The target is an HMA domain-containing protein from Sphingobacteriales.

Target sequence: MTHQPTEPNNVLVFKTSIVNEADRQKITEVLNGHTCIEQWHIDLDDCDKVLRVVTNELSAPSIIELVNQKGYLCVELL

Starting antibody Fv, with the heavy (HC) and light (LC) chains each numbered sequentially: VH: EVQLVQSGAEVKKPGSSVKVSCKASGYTFSNSLISWVRQAPGQGLEWMGEIIPTYEAAYYAQKFQGRVTITADESTSTAYMELSSLRSEDTAVYYCARLQFNGDVDFYYWGQGTLVTVSS VL: NFMLTQPHSVSESPGKTVTISCTRSSGSIGGSYVQWYQQRPGSAPTTVIYRNDERPSGVPDRFSGSIDSSSNSASLTISGLKTEDEADYYCQSFDFRIESKVFGGGTKLTVL

Structure prediction before any mutation:
């Protein structure tokens, strides 16, 4: 069988509307507060404002909910 | 003024499908999420799923996985919910609701609801 | 997955204060934000509280929300009751285990 993914199975990647440091701080509260999120990073220099989340327990809908609840668009990138 | 206008009431037979539309008037779907929620007669609210229309990224409640399909057409600012293999317990008012993203949560604005009656 | 339990009905006189409870059956109430919706007869729901205790623009400040970890519940409090407050009220949270929005069973508020 061909091995297709180049990323770990527990990494989720999203396009977001998180555009500046103040926005990142709002997201920090909710993402750092969730015990099932191991790590996360957002690239504010990227045009898509890419959010990467390391989690074994959650899938995209959960991350989307957390980000949406702080007022930001979040859509999974595959 | 922003409004969500849903398609009219429908009567369906068991085993058939229904497709309910939800048209946004006075704005586009950009930076928004459309959620679908139903309410059986005399009962509470039940979340079915949601879509981010610009990307057609849809997510479904586990209970409805495999029976519900949520889509959107950006050119007409219309979202759709299709429920298949209808049963009598699917008789309900079906609501669409919009969440707008603007750096703070802008509350759900709801359509007027669409009654779907499933009867033999 | 958890359930949200609300009293079936509550009633109170105009000008008084009512509190509607929303008890989470498993996991912590503080583990996810709670929203509250008002549904008047024959109408679609509207949001009166989001993120536990925040009010949308246009919702009177006599509506307030809170959570209580000791009873594992959320509360909607309406002070200075008006006849227009007569409606069904639903709490809503998110269940990360089933990745779905969960509503309480609803509470019918009667203003006598």
């Amino acid at each position: 069988m061909t091995h297709q993914p180049t990323e770990p199975n527990n990494v989720l990647v999203f396009k977001t509307s998180i555009v500046n440091e103040a926005d990142r701080q709002k997201i920090t509260e909710v993402l750092n507060g969730h015990t099932c999120i191991e790590q996360w990073h957002i690239d504010l220099d990227d045009c898509d404002k890419v959010l990467r989340v390391v989690t074994n327990e959650l899938s995209a809908p959960s991350i989307i909910e957390l980000v949406n609840q702080k007022g930001y668009l979040c859509v999974e990138l595959l | 003024e922003v409004q969500l206008v849903q398609s009219g009431a429908e009567v369906k037979k068991p085993g058939s499908s229904v497709k309910v539309s939800c048209k946004a008037s006075g704005y586009t779907f950009s930076n928004s999420l459309i959620s679908w929620v139903r309410q059986a007669p005399g009962q509470g609210l039940e979340w079915m799923g949601e879509i981010i229309p610009t990307y057609e990224a849809a997510y479904y409640a586990q209970k409805f996985q495999g029976r519900v399909t949520i889509t959107a057409d950006e050119s007409t600012s219309t979202a759709y919910m299709e429920l298949s293999s209808l049963r009598s317990e699917d008789t309900a008012v079906y609501y669409c609701a919009r969440l707008q993203f603007n750096g703070d949560v802008d509350f759900y604005y709801w359509g007027q609801g669409t009654l779907v009656t499933v009867s033999s | 997955n958890f359930m949200l339990t609300q009293p079936h009905s509550v009633s109170e006189s105009p000008g008084k204060t009512v509190t509607i409870s929303c008890t989470r059956s498993s996991g912590s109430i503080g583990g996810s934000y709670v929203q509250w919706y008002q549904q008047r007869p024959g109408s679609a729901p509207t949001t009166v509280i989001y993120r536990n205790d925040e009010r949308p623009s246009g919702v009177p400040d006599r509506f307030s929300g809170s959570i209580d970890s000791s009873s594992n519940s959320a509360s909607l409090t309406i002070s200075g009751l008006k006849t227009e407050d007569e409606a069904d009220y639903y709490c809503q949270s998110f269940d990360f285990r089933i990745e779905s929005k969960v509503f309480g069973g609803g509470t019918k508020l009667t203003v006598l």

All structures here are computed rather than measured, so read every effect on binding as a prediction.

## Variant 1: HC L33Q, F101I; LC R51Y, F96Q

HC Phe101 lies against target Asn68, Gly71, Tyr72 and Leu73, and LC Phe96 against target His34, Leu58, Ser62 and Leu66. LC Arg51 hydrogen-bonds to the backbone of target Gln69, while HC Leu33 grazes target Asn68.

With all four replaced, the modelled interaction gets far weaker, and we keep the starting design. The variant cannot be placed reliably, so there are no new contacts to interpret. Losing two well-packed rings is a plausible cause, but no single substitution can be blamed.

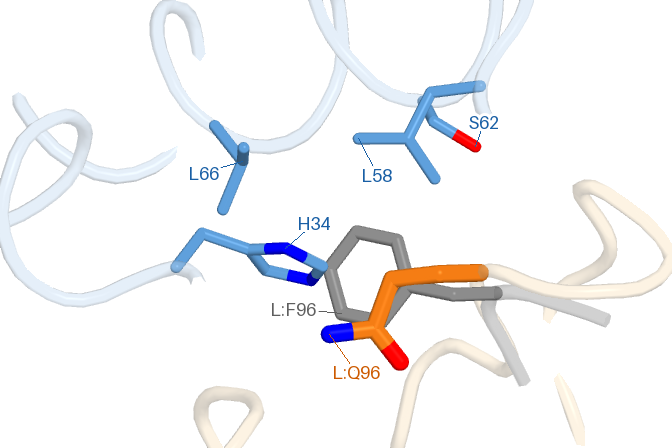
LC F96Q, overlaid on the earlier design's pose near target His34, Leu58, Ser62 and Leu66, with the old side chain gray, the new one orange and target residues blue. Here and below, any dashes link polar atoms that lie close in one sampled model; the description keeps to bonds found in a majority of the models.

## Variant 2: HC F101L; LC G31S, S32F, E99D

HC Phe101 covers the patch around target Tyr72. LC Gly31 has no steady partner, LC Ser32 brushes target Gln69, and LC Glu99 hydrogen-bonds to target Ser59 and Ser62 while resting on Pro61.

This combination is far superior by the score and becomes the best design so far. HC Leu101 covers the same patch, so a ring seems unnecessary there. LC Asp99 keeps its predecessor's contacts except the bond to the target Ser59 backbone, and LC Ser31 makes only glancing contacts. LC Phe32 now packs against target Glu65 and Leu66. That added burial on the helix is an appealing explanation, although the four effects cannot be separated.

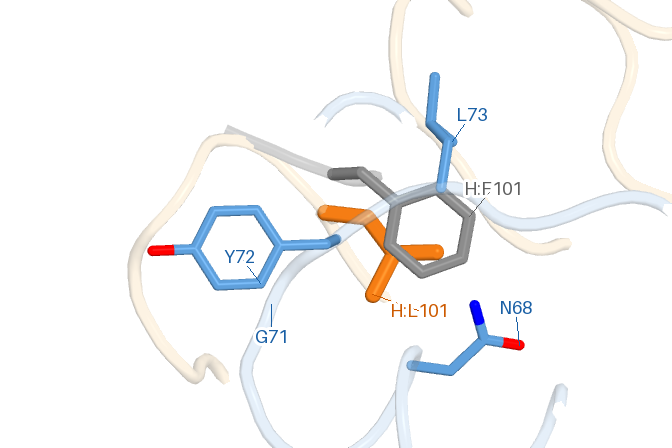
HC F101L beside target Asn68, Gly71, Tyr72 and Leu73.

## Variant 3: HC D104N; LC F32L, Y33R, K101I

HC Asp104 only skims target Gly71. LC Phe32 rests on target Glu65 and Leu66, LC Tyr33 hydrogen-bonds to target Gln69 and Lys70, and LC Lys101 forms a salt bridge with target Glu65.

The set is computed to be strongly unfavorable against variant 2 and is dropped. LC Leu32 and LC Ile101 make no steady contact, LC Arg33 brings a positive charge near target Lys70, and HC Asn104 stays peripheral. Lost packing, a lost ion pair and added repulsion could all contribute.

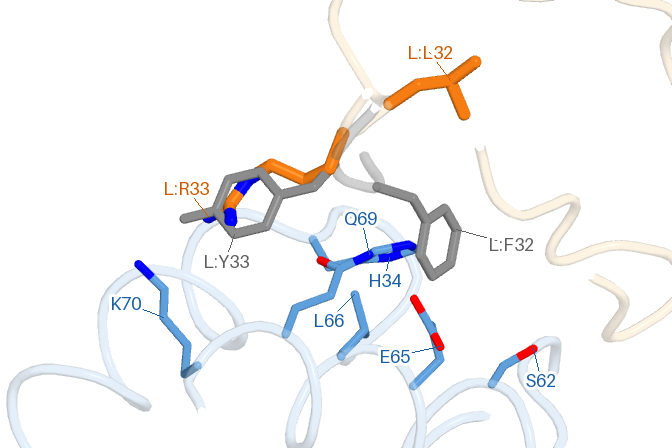
LC Y33R and F32L with target Glu65, Leu66, Gln69 and Lys70.

## Variant 4: HC Y55T

In CDR-H2, HC Tyr55 spreads across target Lys15, Leu73, Cys74 and Val75, a surface made mostly of strand residues.

Threonine makes the modelled interaction weaker, so variant 2 stands. Of those partners, only target Val75 remains. The short, branched side chain probably cannot span the surface that the ring covers.

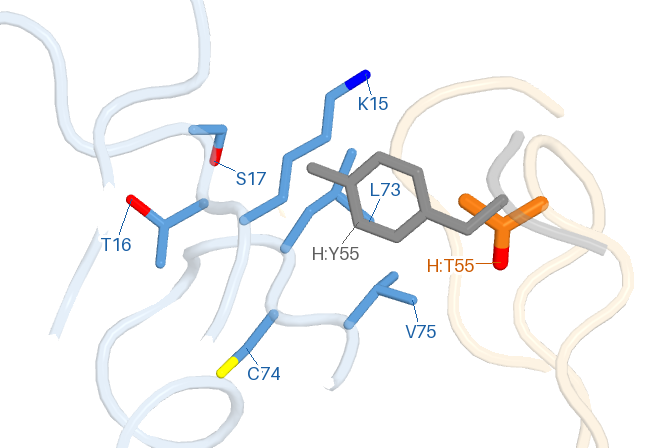
HC Y55T facing target Lys15, Leu73, Cys74 and Val75.

## Variant 5: HC Y55F

This substitution removes only the hydroxyl from HC Tyr55, whose side chain reaches from target Lys15 to Leu73, Cys74 and Val75.

By the score, little changes, and tyrosine stays. HC Phe55 retains the same packing partners. Taken with the threonine result, this suggests that the ring does the work and the hydroxyl is dispensable.

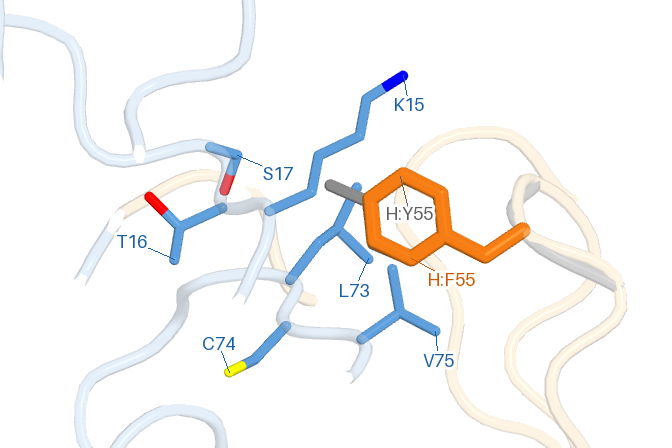
HC Y55F with target Lys15, Leu73, Cys74 and Val75.

## Variant 6: HC I52M, Y55T; LC F32P, F94W

HC Ile52 lightly touches target Asn68, Leu73 and Cys74, near the patch under HC Tyr55. LC Phe32 lies on target Glu65 and Leu66, and LC Phe94 on target Pro61, Ser62 and Glu65.

Together the substitutions are computed to be about neutral, and none is carried forward. HC Thr55 again reaches only target Val75, and LC Pro32 makes scant contact. However, HC Met52 packs against target Leu73, LC Trp94 adds a hydrogen bond to target Ser62, and LC Arg51 gains bonds to the target backbone. Since HC Y55T alone carries a predicted cost, these gains may be compensating for it.

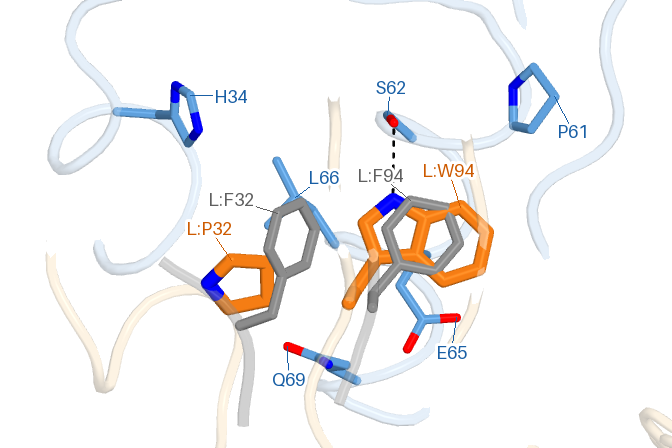
LC F94W and F32P near target Pro61, Ser62, Glu65 and Leu66.

## Variant 7: LC S31G, F32Y, Y33E, F94S

LC Ser31 grazes target His34, Leu66 and Gln69. The rings of LC Phe32, Tyr33 and Phe94 line the target helix between Pro61 and Lys70.

The variant is far inferior to the best design so far by the score, and is set aside. Yet its new contacts look attractive: LC Tyr32 hydrogen-bonds to the target Ser62 backbone, LC Glu33 pairs with target Lys70, and LC Ser94 bonds to target Glu65. Meanwhile, LC position 94 stops covering target Pro61 and Ser62, and LC Asp99 loses its bond to target Ser59. Polar groups must shed water to pair up, so the new bonds may not repay these losses.

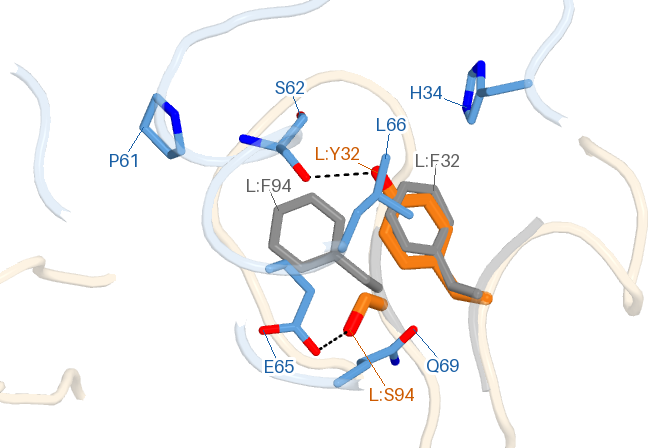
LC F32Y and F94S along target Pro61, Ser62, Glu65, Leu66 and Gln69.

## Variant 8: HC G103S

HC Gly103, in CDR-H3, uses its backbone to hydrogen-bond with target Lys26 and the backbone of target Gly71.

Serine leaves the modelled interaction about level and is not adopted. HC Ser103 has no steady contact, while LC Arg51 gains a bond to the target Gln69 backbone and no longer sits close to the like charge of target Lys70. Those shifts may cancel, or the glycine's bonds may simply contribute little.

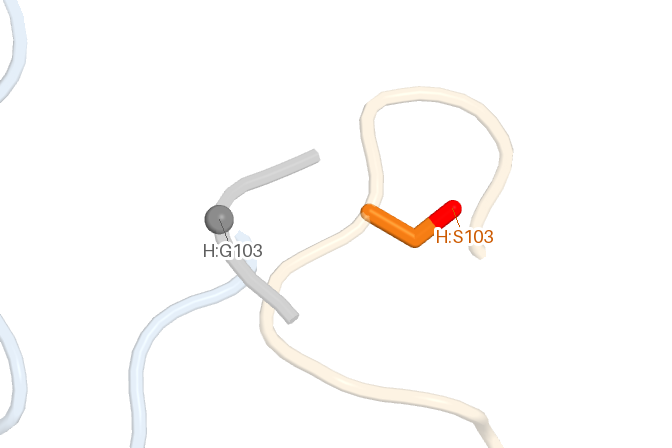
HC G103S, with the old binder overlaid on the new pose and no target residue near enough to draw.

## Variant 9: LC S31G

LC Ser31, in light contact with target His34, Leu66 and Gln69, returns to the starting glycine.

The computed effect is negligible, so serine remains. LC Gly31 makes a backbone hydrogen bond to target His34. The serine side chain therefore seems an unlikely source of the gain in variant 2.

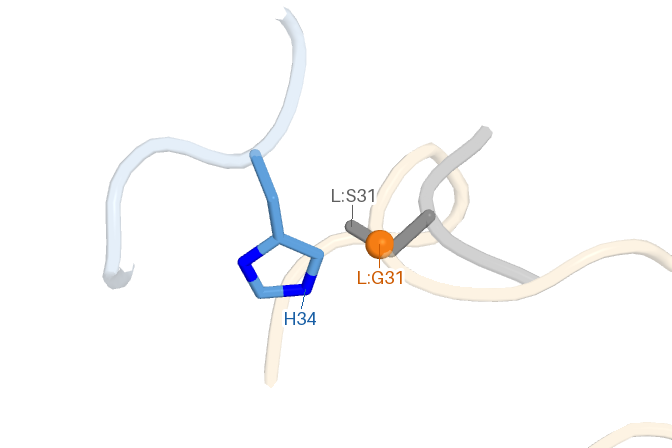
LC S31G next to target His34.

## Variant 10: LC F32M

In CDR-L1, LC Phe32 holds its ring against target Glu65 and Leu66.

With methionine the modelled interaction gets stronger, making this the best design so far. LC Met32 keeps both partners and also reaches target Ser62. Its neighbors adjust: the LC Ser31 backbone bonds to target His34, and LC Tyr33 gives up its hydrogen bonds to target Gln69 and Lys70 while gaining contact with Val30. HC Leu99 also settles against target Asn68. A flexible, unbranched side chain may fit the helix more closely and let the surrounding residues pack better.

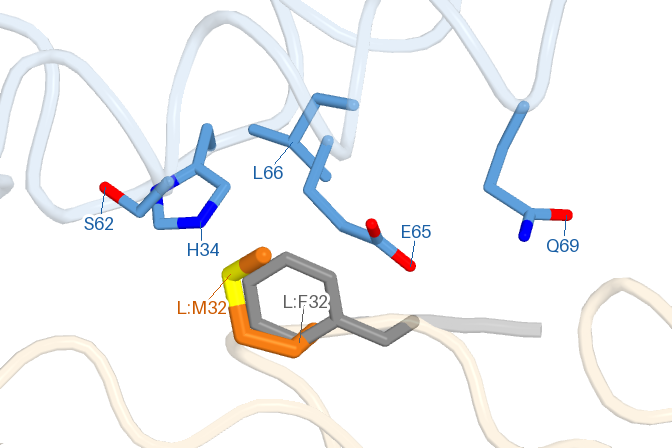
LC F32M among target His34, Ser62, Glu65, Leu66 and Gln69.

## Variant 11: LC M32L

LC Met32, spanning target Ser62, Glu65 and Leu66, becomes a branched residue of similar size.

The substitution is computed to be unfavorable, and we keep methionine. LC Leu32 packs against target Leu66 and Gln69 instead, and the adjustments seen in variant 10 reverse. Both residues are hydrophobic, so shape and reach probably account for the difference.

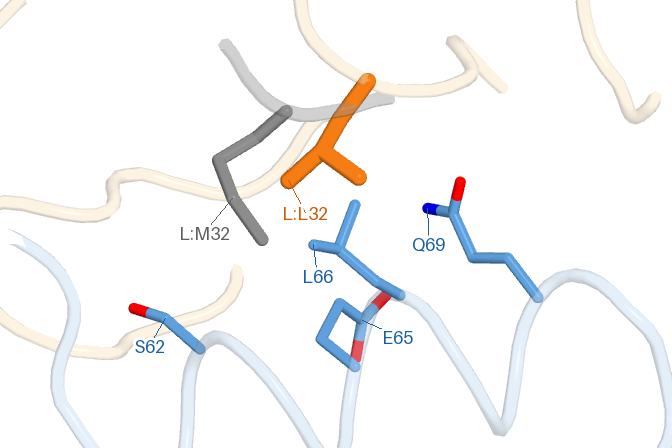
LC M32L against target Ser62, Glu65, Leu66 and Gln69.

## Variant 12: HC D104E

HC Asp104 sits at the edge of the interface, just brushing target Gly71. Glutamate extends the same charge by one methylene.

The variant roughly ties with variant 10 by the score and is not retained. HC Glu104 grazes target Lys26 without forming a salt bridge, which may be why the extra length brings nothing.

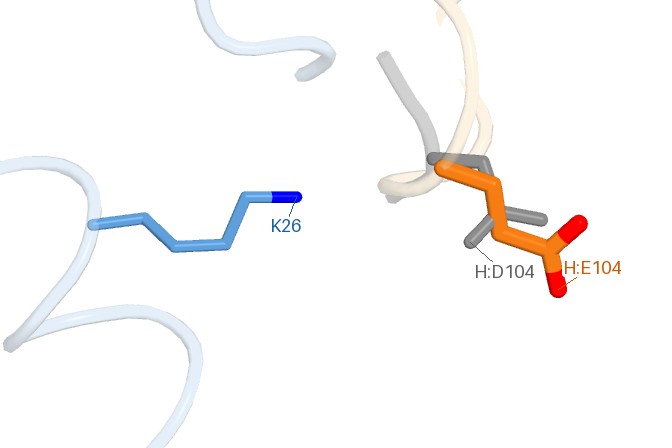
HC D104E near target Lys26.

## Variant 13: HC L99N, N102A; LC M32T, R51N

HC Leu99 contacts target Asn68, and HC Asn102 pairs backbone to backbone with target Gly71. LC Met32 covers target Ser62, Glu65 and Leu66, while LC Arg51 lies along target Gln69 and Lys70, bonding to the former's backbone.

The modelled interaction gets weaker, leaving variant 10 in place. HC Ala102 and LC Asn51 preserve the bonds to the target backbone. HC Asn99 loses steady contact, and LC Thr32 trades its packing for a hydrogen bond to target Gln69. Reduced nonpolar contact across several sites is the likely cost.

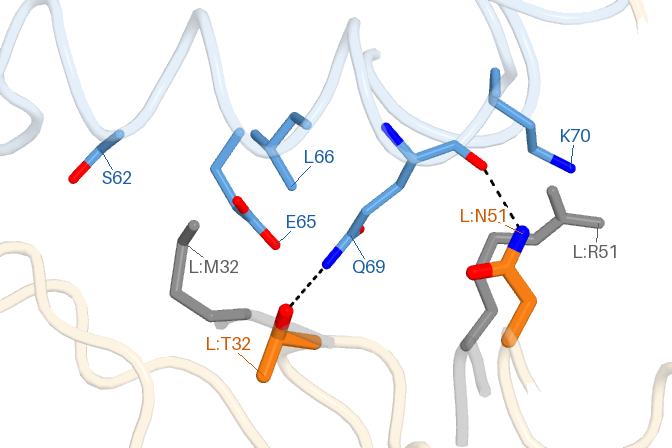
LC M32T and R51N with target Ser62, Glu65, Leu66, Gln69 and Lys70.

## Variant 14: HC N102D; LC M32L, F94Y, K101L

HC Asn102 makes its backbone bond to target Gly71. LC Met32, Phe94 and Lys101 all converge on target Glu65, the first two by packing and the last through a salt bridge.

This set is computed to be very unfavorable and is discarded. HC Asp102 keeps the backbone bond, but LC Leu32 shifts to target Leu66 and Gln69, LC Tyr94 loses target Pro61 and Ser62, and LC Leu101 cannot form the salt bridge. LC M32L already has a predicted cost alone, and the other losses along the helix plausibly add to it.

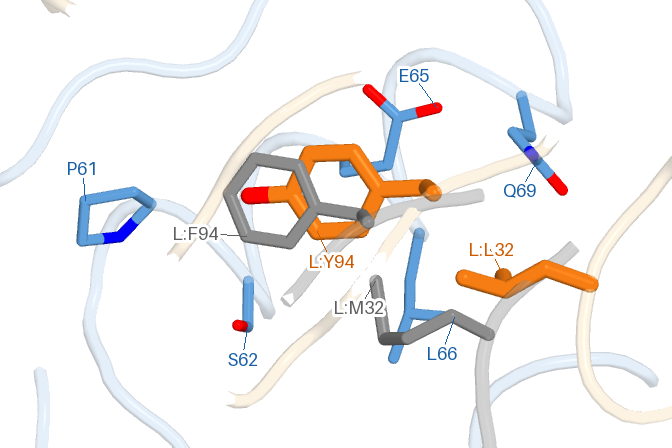
LC F94Y and M32L beside target Pro61, Ser62, Glu65, Leu66 and Gln69.

## Variant 15: HC V105G

HC Val105 makes only marginal contact with target Gln69 and Lys70, and glycine removes its side chain altogether.

The modelled interaction hardly moves, and valine is kept. HC Gly105 has no steady partner, which suggests there is little to lose at this position.

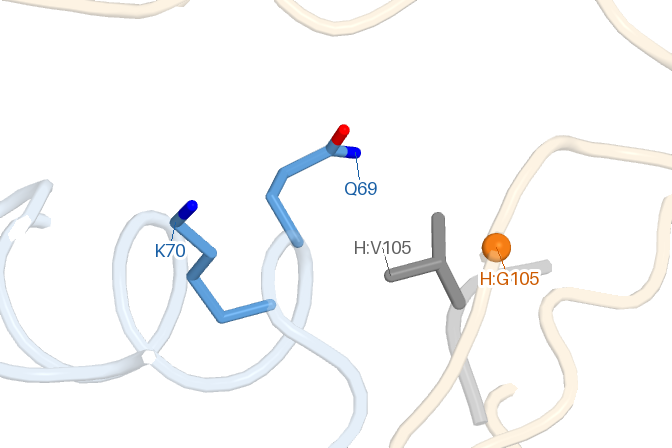
HC V105G near target Gln69 and Lys70.

## Variant 16: LC K101A

LC Lys101, the CDR-L3 salt-bridge partner of target Glu65, is trimmed to alanine.

The result is inferior to variant 10 by the score, so lysine stays. LC Ala101 makes no steady contact, and no other contacts change. This points to the ion pair itself, whose loss may also contribute in variants 3 and 14. HC Glu50 lies near target Glu65 too, so the lysine may help offset repulsion between the two acids.

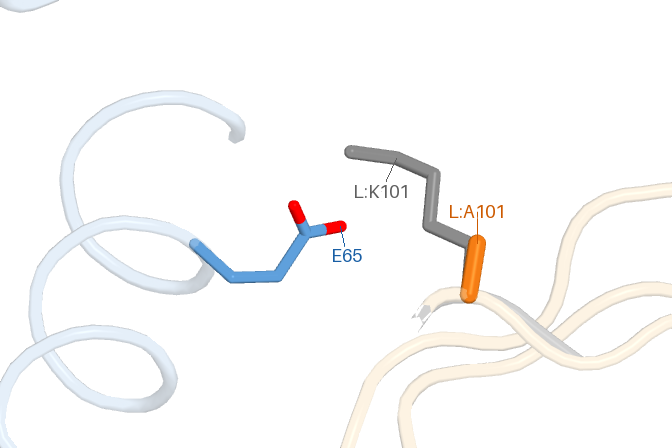
LC K101A opposite target Glu65.

## The final design and what the target wants

The best design overall is variant 10, carrying HC F101L and LC G31S, S32M and E99D. It is far superior to the start by the score, and its interface is predicted with confidence.

Final sequences: VH: EVQLVQSGAEVKKPGSSVKVSCKASGYTFSNSLISWVRQAPGQGLEWMGEIIPTYEAAYYAQKFQGRVTITADESTSTAYMELSSLRSEDTAVYYCARLQLNGDVDFYYWGQGTLVTVSS VL: NFMLTQPHSVSESPGKTVTISCTRSSGSIGSMYVQWYQQRPGSAPTTVIYRNDERPSGVPDRFSGSIDSSSNSASLTISGLKTEDEADYYCQSFDFRIDSKVFGGGTKLTVL

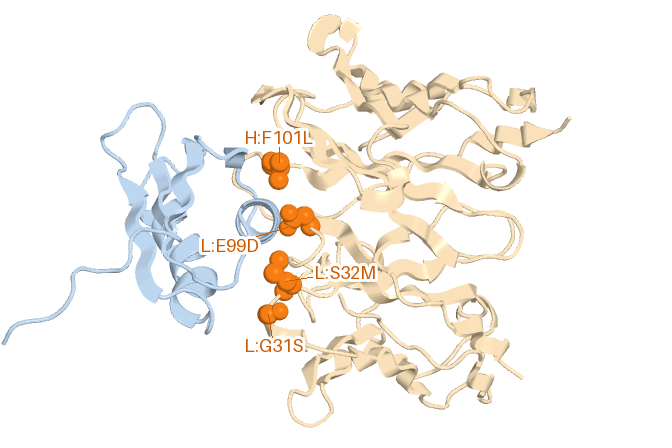
The whole final complex, with the target pale blue, the binder pale orange and side chains that differ from the start as orange spheres.

The predictions favor close nonpolar packing along the target helix from Pro61 to Lys70, together with a positive partner for its Glu65. Single substitutions give the clearest guidance: methionine over phenylalanine or leucine at LC 32, lysine at LC 101, and an aromatic ring, tyrosine or phenylalanine, at HC 55 to cover target Lys15 and Leu73 through Val75.

With less certainty, because these positions change only in groups, the models favor phenylalanine or tryptophan at LC 94, rings at LC 33 and 96, and leucine at HC 99 and 101 around target Asn68. Aspartate at LC 99 supplies a hydrogen bond to target Ser59. LC 31 and HC 103 to 105 tolerate the single substitutions tried.

The changes to avoid, by these predictions, are shrinking HC 55, removing the charge at LC 101 and, more tentatively, exchanging well-packed side chains for polar ones, even when a new hydrogen bond or salt bridge appears.